# Designing a minibinder for a DUF6457 domain-containing protein

The target is a DUF6457 domain-containing protein from Micrococcales.

Target sequence: MGGCPRAGPPPGRGCGTGARRHPGRQQEATMTNLERWVDALASDLDLDPEVVDIGALLDLARDAAHGIERPAAPLTTFVAGYVAGLAAHDGSGRTVQDVLDRTAELALAWTPEPELPGTAAQAETQD

Starting binder sequence: KKNDDIDDILDALEKLYELILDLVKDNEEAKELAEKSFEALVNFIKNANDDDDDDDDDDDDDDDDDDKIIIAIVIFVVLIGYIIAKKKS

Predicted starting complex, target first:
Amino acid sequence: MGGCPRAGPPPGRGCGTGARRHPGRQQEATMTNLERWVDALASDLDLDPEVVDIGALLDLARDAAHGIERPAAPLTTFVAGYVAGLAAHDGSGRTVQDVLDRTAELALAWTPEPELPGTAAQAETQD
Amino acid sequence: KKNDDIDDILDALEKLYELILDLVKDNEEAKELAEKSFEALVNFIKNANDDDDDDDDDDDDDDDDDDKIIIAIVIFVVLIGYIIAKKKS
Repeated sequence: MGGCPRAGPPPGRGCGTGARRHPGRQQEATMTNLERWVDALASDLDLDPEVVDIGALLDLARDAAHGIERPAAPLTTFVAGYVAGLAAHDGSGRTVQDVLDRTAELALAWTPEPELPGTAAQAETQD
Repeated sequence: KKNDDIDDILDALEKLYELILDLVKDNEEAKELAEKSFEALVNFIKNANDDDDDDDDDDDDDDDDDDKIIIAIVIFVVLIGYIIAKKKS
């Protein structure tokens, strides 16, 4: 009797089975694959997974894809990660965030090539 | 149309992968890691790239599938670049 509503859909685990086996199931459904992938890579590479700011990385990739072109997303993020890794050792004091911010700034300022410098495609000819 | 964005991204990724393998060819551990990571990424892309109704009628309606693929590629290349830079230092 003990009011075990497990037979129904209610708390199910009220009888103390498999306690706490699902830490953040909802997170697992939305970002689990990406977070597990980051955790696995960081673990194998002796990295602190908190160094990986997934949101900031996604913002940078979006800025590159929209500011330059979609294939630029993997290229730009690779260079940013590589530079951030160099900055961690070069004593410059630059953080990963500094590198990401700088890279995003460049991507957002990028202008699709307007037919090389000197083209008259511009709105004005210097009168 | 539907193979334009993904094919371009995969081509860039493949070129990056070749560069990464060359950078780490002297480090067996890093090489094995890069290969494992690349295969995981490819599997993720294959599962996300089975778009059934990817028509551009709504003009550039890159829903979840394309975003997920770009996100996975971004995370992969950033982590690999960061790690390579750390190990090279």

All structures and binding outcomes here are computational predictions, and none comes from an assay.

## The surfaces around target Pro71 and Leu57

Problem: Is Asp8Leu/Phe76Tyr worth adopting in the starting binder?

Solution: Yes, predicted binding improves greatly, and both replacements are kept. The starting binder cannot be placed reliably, whereas this design rests Leu8, on helix 1, against target Pro71, while Tyr76, on helix 3, grazes target Trp37. Leucine plausibly suits the nonpolar proline ring better than charged aspartate, though either replacement could drive the gain.

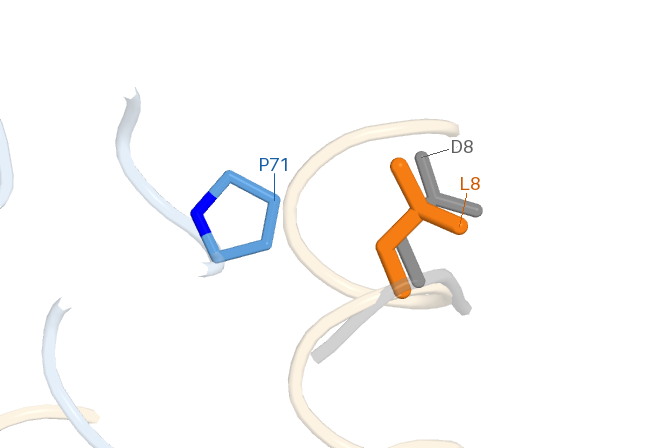
Asp8Leu beside target Pro71, with the old side chain gray, the new one orange and the target's residues blue. In every panel, a dashed line is a polar contact in that particular model; the text goes by what most predictions agree on, which may be fewer bonds.

Problem: Does Leu33Ser/Val78Phe bind more poorly than the best design so far?

Solution: No, it is predicted to bind more strongly, and both replacements carry forward. Binder Val78 meets target Leu57 and Thr77; phenylalanine reaches target Leu57, Ala80, Gly81 and Val96, probably filling that hydrophobic patch more fully. On helix 2, Ser33 only brushes target Leu45, where leucine packed.

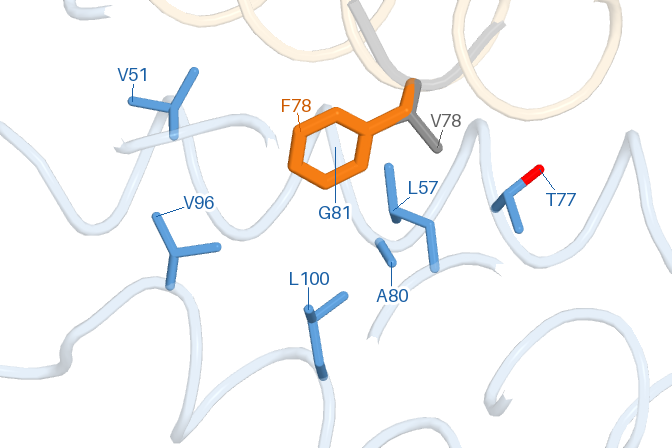
Val78Phe among target Val51, Leu57, Thr77, Ala80, Gly81, Val96 and Leu100.

## Around target Phe78, Leu45 and Trp37

Problem: True or false: Ile20Phe/Ser33Ala strengthens binding?

Solution: False; predicted binding gets much weaker, and the design is dropped. Binder Ala33 settles against target Leu45, but Phe20 loses isoleucine's contact with target Phe78, and binder Phe44 leaves target Trp37. The aromatic ring may fit poorly where a smaller, branched side chain sat.

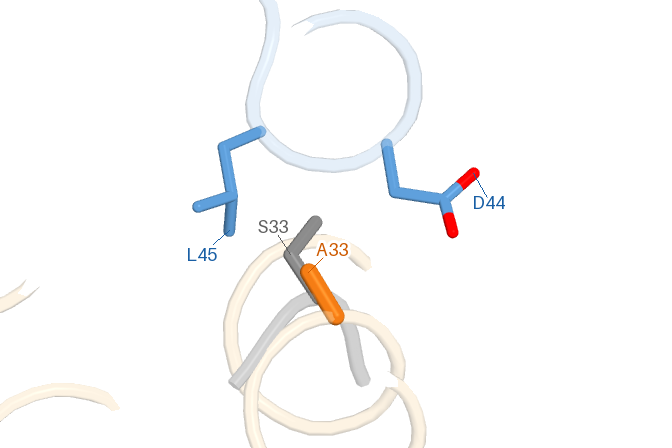
Ser33Ala near target Asp44 and Leu45, with the old binder overlaid on the new pose.

Problem: Does Leu23Arg/Leu41Met/Ile73Val/Val77Tyr favor or disfavor binding?

Solution: It strongly disfavors predicted binding and is discarded. Binder position 23 trades a faint contact with target Phe78 for one with target Tyr82, Met41 stays on target Trp37, and Val73 packs more closely against target Pro74. Binder Tyr77 keeps target Pro74 and Phe78 but loses Thr77. The salt bridge to target Arg70 passes from binder Asp5 to Asp66, and binder Phe44 leaves target Trp37. No single cause stands out.

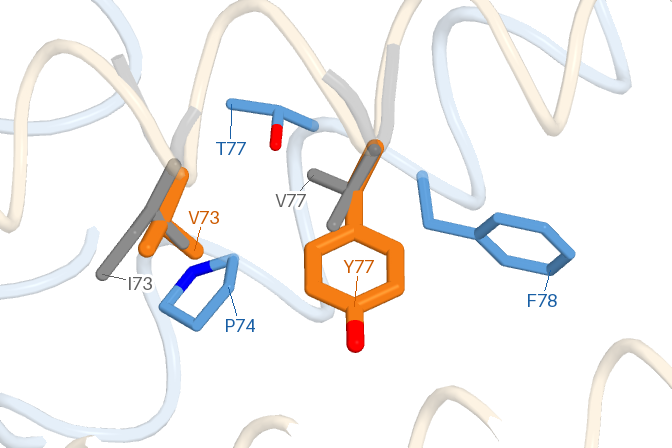
Val77Tyr and Ile73Val beside target Pro74, Thr77 and Phe78.

Problem: What does Ser37Tyr/Ala72Met/Val74Thr/Val77Tyr do to affinity?

Solution: It lowers predicted affinity sharply, so nothing is kept. Binder Tyr37 gains a hydrogen bond to target Asp44, Met72 and Thr74 retain their predecessors' partners, and Tyr77 again loses target Thr77. Binder Leu41 and Phe44 both come off target Trp37, suggesting that added bulk displaces helix 2.

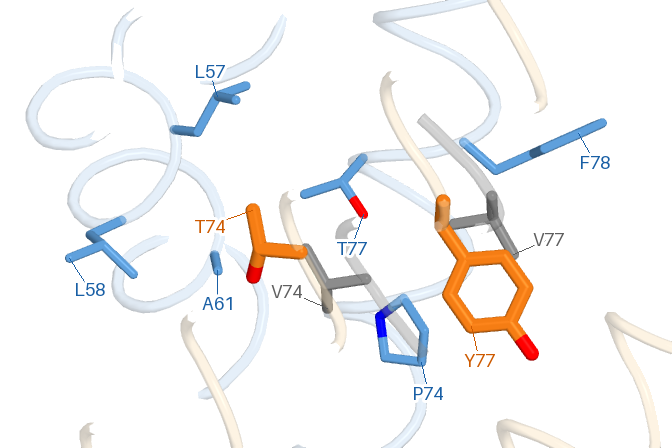
Val74Thr and Val77Tyr with target Leu57, Ala61, Pro74, Thr77 and Phe78.

Problem: Does Ser37Leu/Ala72Val push affinity up or down?

Solution: Down, in the prediction, and the pair is set aside. Binder Leu37 packs against target Leu45, which serine only skimmed, but Val72 exchanges alanine's contact with target Trp37 for a marginal one with target Leu34. Binder Leu41 and Phe44 also leave the tryptophan, and closer packing by binder Tyr76 apparently fails to compensate.

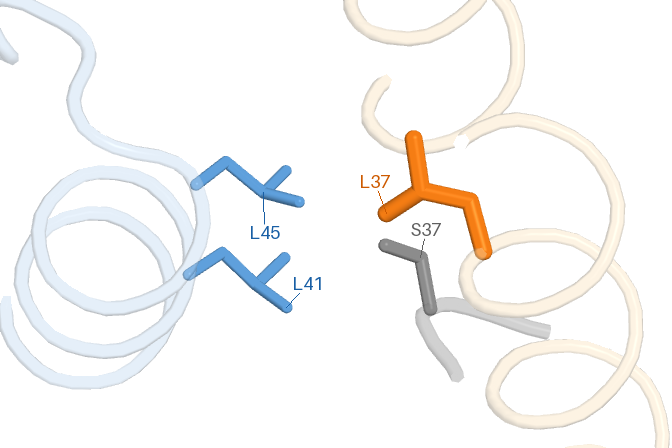
Ser37Leu beside target Leu41 and Leu45.

## Along the target helix from Arg70 to His89

Problem: Would Asp5Ser/Ile84Glu be worth keeping?

Solution: No, predicted binding declines steeply. Binder Ser5 cannot form aspartate's salt bridge to target Arg70, and Glu84 keeps target Tyr82 but loses isoleucine's contact with target Phe78. Binder Leu8, Ile9 and Leu16 lose packing too. Removing a charge pair and placing a carboxylate beside aromatic rings could both be costly.

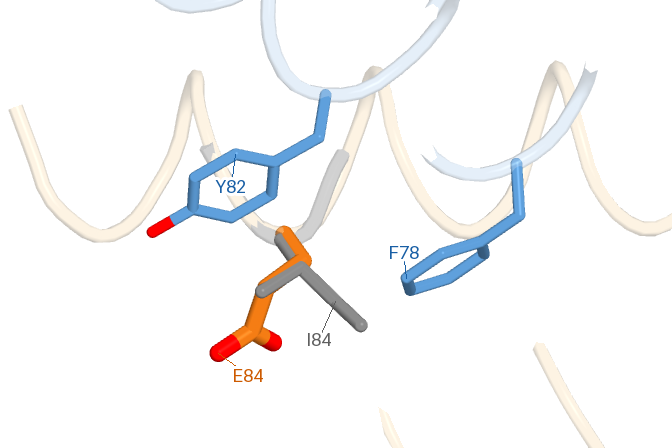
Ile84Glu beside target Phe78 and Tyr82.

Problem: Is Gly81Tyr/Ala85Val a poorer binder than the best design so far?

Solution: Yes, it is predicted to be far poorer and is dropped. Binder Gly81 lies lightly against target Phe78, Gly81 and Tyr82, and binder Ala85 rests on target Tyr82, Gly85 and Leu86. Larger side chains probably crowd these closely facing helices, but the new design has no reliable pose to inspect.

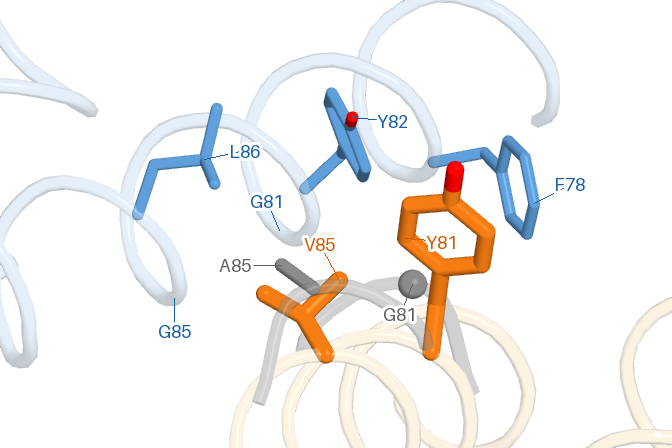
Gly81Tyr and Ala85Val with target Phe78, Gly81, Tyr82, Gly85 and Leu86.

Problem: True or false: Ile9Phe/Ala40Glu strengthens binding?

Solution: False; predicted binding is essentially unchanged, and neither replacement is adopted. Binder Phe9 keeps target Pro74 and adds target Ala73, while binder Leu8 loses target Pro71. Binder Glu40 gives up alanine's faint contact with target Trp37 and brings a negative charge near target Asp44. Gains and penalties may cancel.

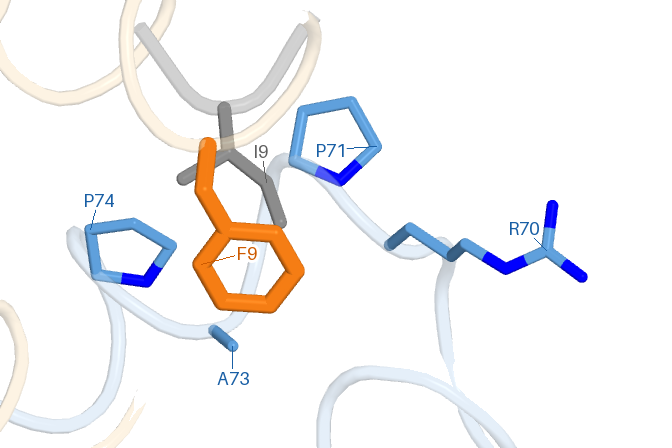
Ile9Phe near target Arg70, Pro71, Ala73 and Pro74.

Problem: Does Ile9Glu/Val77Lys favor or disfavor binding?

Solution: It heavily disfavors computed binding and is rejected. Binder Glu9 loses isoleucine's hold on target Pro74, and Lys77 keeps target Pro74 and Phe78 but not Thr77. Binder Asp5, Leu8 and Leu16 also lose contacts, so a charge at position 9 may loosen helix 1, although the lysine could share the blame.

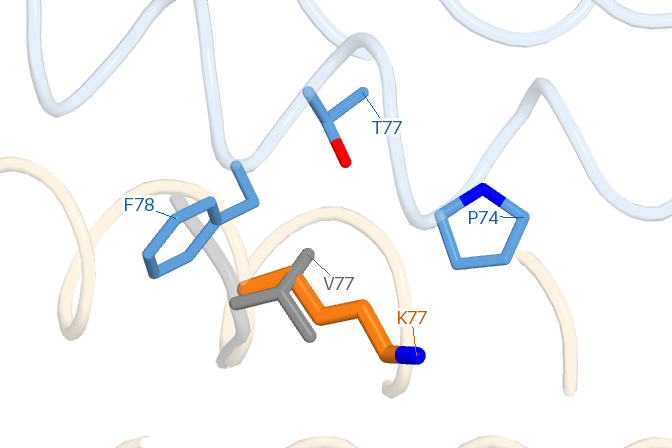
Val77Lys beside target Pro74, Thr77 and Phe78.

## The contact faces of binder helices 2 and 3

Problem: What does Ala12Val/Ala40Met/Ile71Asn/Ala85Gly do to affinity?

Solution: It raises predicted affinity, and all four replacements carry forward. Where binder Ala40 merely grazed target Trp37, methionine lies across target Trp37, Ala40, Leu41 and Asp44. Binder position 12 shifts from target Pro71 to Pro74, Asn71 retains target Leu34 and Leu58, and binder Gly85 touches alanine's former partners more lightly. The long, flexible methionine is an attractive explanation, but it is not tested alone.

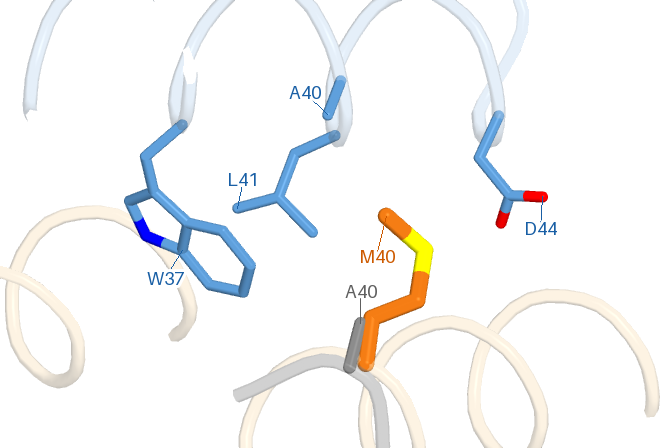
Ala40Met with target Trp37, Ala40, Leu41 and Asp44.

Problem: Does Val74Ala/Phe78Val/Gly81Asn/Lys86His move affinity up or down?

Solution: Far down, as modelled, and none of it is kept. Binder Ala74 loses target Ala61 and Ala73, while Val78 loses target Val52, Ala80, Gly81 and Val96. Binder Asn81 presses closer to the target than glycine did, and His86 hydrogen-bonds to target His89. Lost hydrophobic packing probably outweighs these additions, and asparagine may itself crowd the interface.

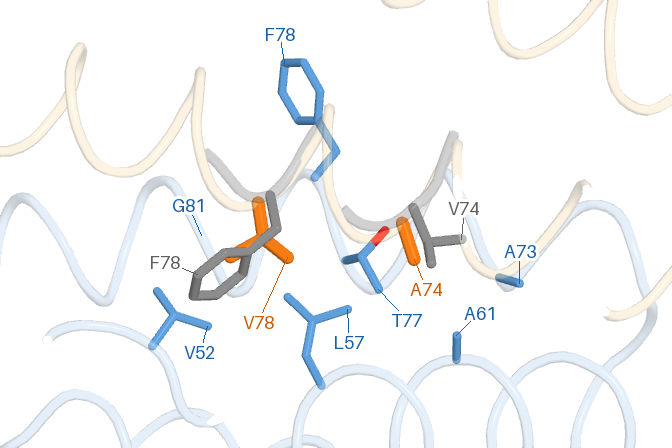
Phe78Val and Val74Ala among target Val52, Leu57, Ala61, Ala73, Thr77 and Gly81.

## Around target Pro74 and Asp44

Problem: Is Val12Thr/Leu19Lys worth adopting?

Solution: Not especially; predicted binding barely changes, so the best design so far stands. Binder Thr12, similar in shape to valine, keeps target Pro74 and adds target Leu75, both of which binder Leu16 loses. Binder Lys19 gives up only a glancing contact with target Phe78, which presumably contributed little.

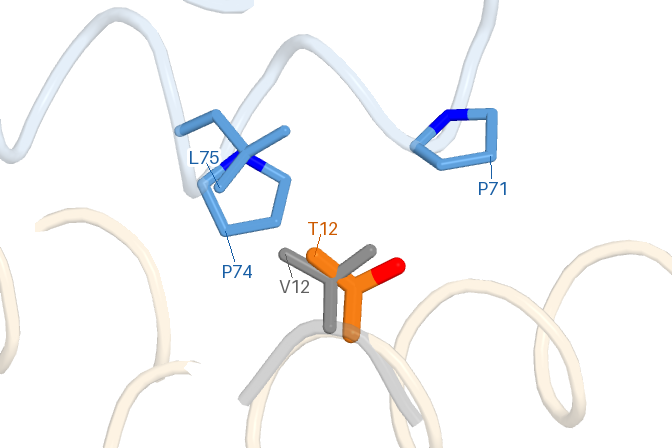
Val12Thr near target Pro71, Pro74 and Leu75.

Problem: Does Val77Glu/Ile83Met bind more poorly than the best design so far?

Solution: No, it is predicted to bind more strongly, and both replacements stay. Binder Met83 keeps target Leu45 and Leu47. Binder Glu77 keeps target Pro74 and Phe78 but loses Thr77, just as tyrosine and lysine did, so that loss alone cannot explain the earlier declines. These local contacts leave the gain unexplained, though new hydrogen bonds from binder Ser33 and Ser37 to target Asp44 accompany it.

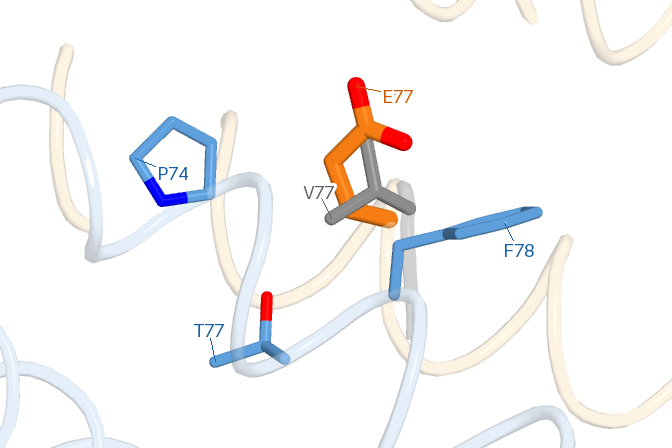
Val77Glu beside target Pro74, Thr77 and Phe78.

Problem: True or false: Ser33Lys/Ser37Thr strengthens binding?

Solution: False; predicted binding is about the same, and the serines remain. Their hydrogen bonds to target Asp44 disappear in this design, while binder Lys33 stays on target Leu45 and Thr37 meets target Leu41 and Leu45. Either packing compensates, or those bonds add little.

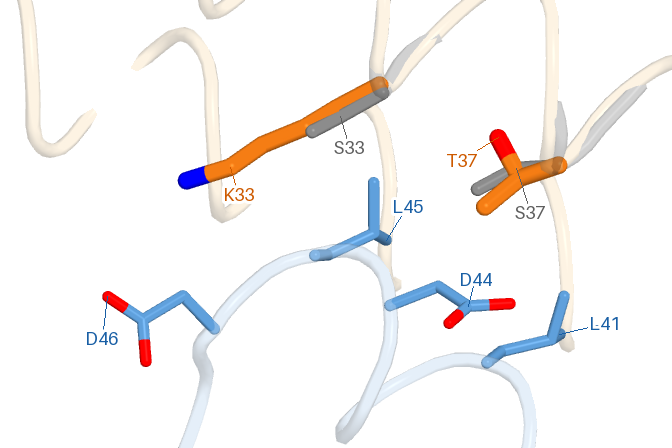
Ser37Thr and Ser33Lys near target Leu41, Asp44, Leu45 and Asp46.

## Beside target Arg70 and Trp37

Problem: Does Asp5Glu/Asp67Gln favor or disfavor binding?

Solution: Neither, according to the prediction, and the pair is not adopted. Binder Asp5 now touches target Arg70 without a salt bridge; the longer glutamate forms one, to no evident benefit. Binder position 67 makes no lasting target contact with either side chain.

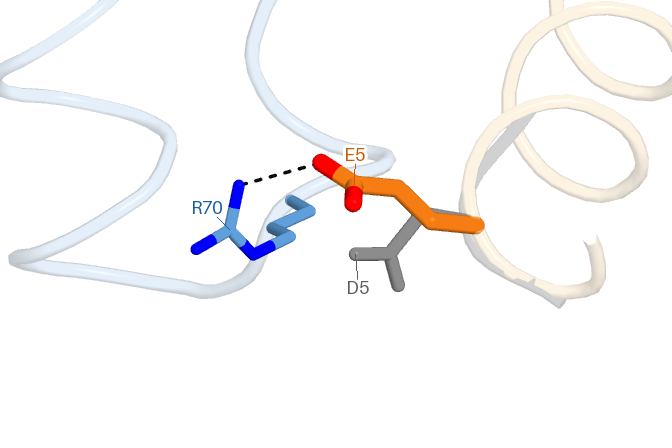
Asp5Glu beside target Arg70.

Problem: What does Phe44Met/Ala72Met do to affinity?

Solution: Nothing meaningful; predicted affinity holds steady, and neither replacement is kept. Both binder positions still lie against target Trp37, and the backbone hydrogen bond from position 72 survives. Methionine seems an adequate nonpolar partner for this ring.

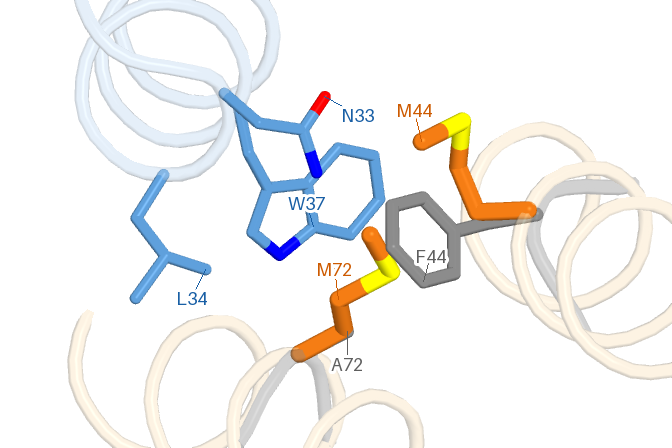
Ala72Met and Phe44Met near target Asn33, Leu34 and Trp37.

## The whole interface

The best design overall is Asp8Leu/Ala12Val/Leu33Ser/Ala40Met/Ile71Asn/Phe76Tyr/Val77Glu/Val78Phe/Ile83Met/Ala85Gly. It has a confidently modelled interface and far better predicted binding than the start.

Final sequence: KKNDDIDLILDVLEKLYELILDLVKDNEEAKESAEKSFEMLVNFIKNANDDDDDDDDDDDDDDDDDDKIINAIVIYEFLIGYMIGKKKS

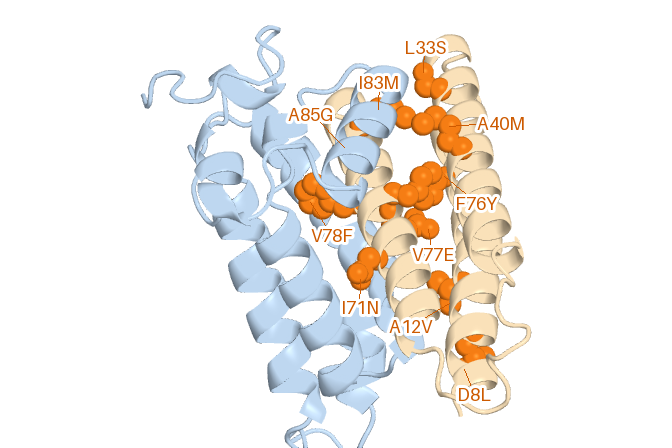
The final complex, with the target pale blue, the binder pale orange and side chains that differ from the start as orange spheres.

The predictions favor a broad, mostly hydrophobic interface, although replacements always come in groups, so individual preferences are inferences. On binder helix 3, they favor a large aromatic at 78 reaching toward target Leu57 and Val96, nonpolar side chains at 74, 83 and 84, and very small residues at 81 and 85. Glutamate is accommodated at 77, whereas tyrosine and lysine appear there only in designs predicted to be much weaker.

Target Trp37 appears to want nonpolar cover from binder positions 40, 41, 44 and 72. On helix 1, the predictions favor nonpolar residues at 8, 9, 16 and 20, facing target Pro71, Pro74, Leu75 and Phe78. Polar contacts with target Asp44 and Arg70 look more negotiable, and serine or threonine serves at binder position 37.

In the binder, the predictions favor avoiding bulk at 37, 81 and 85, an aromatic ring at 20, negative charge at 9 and 84, smaller side chains at 74 and 78, and anything that pulls helix 2 away from target Trp37.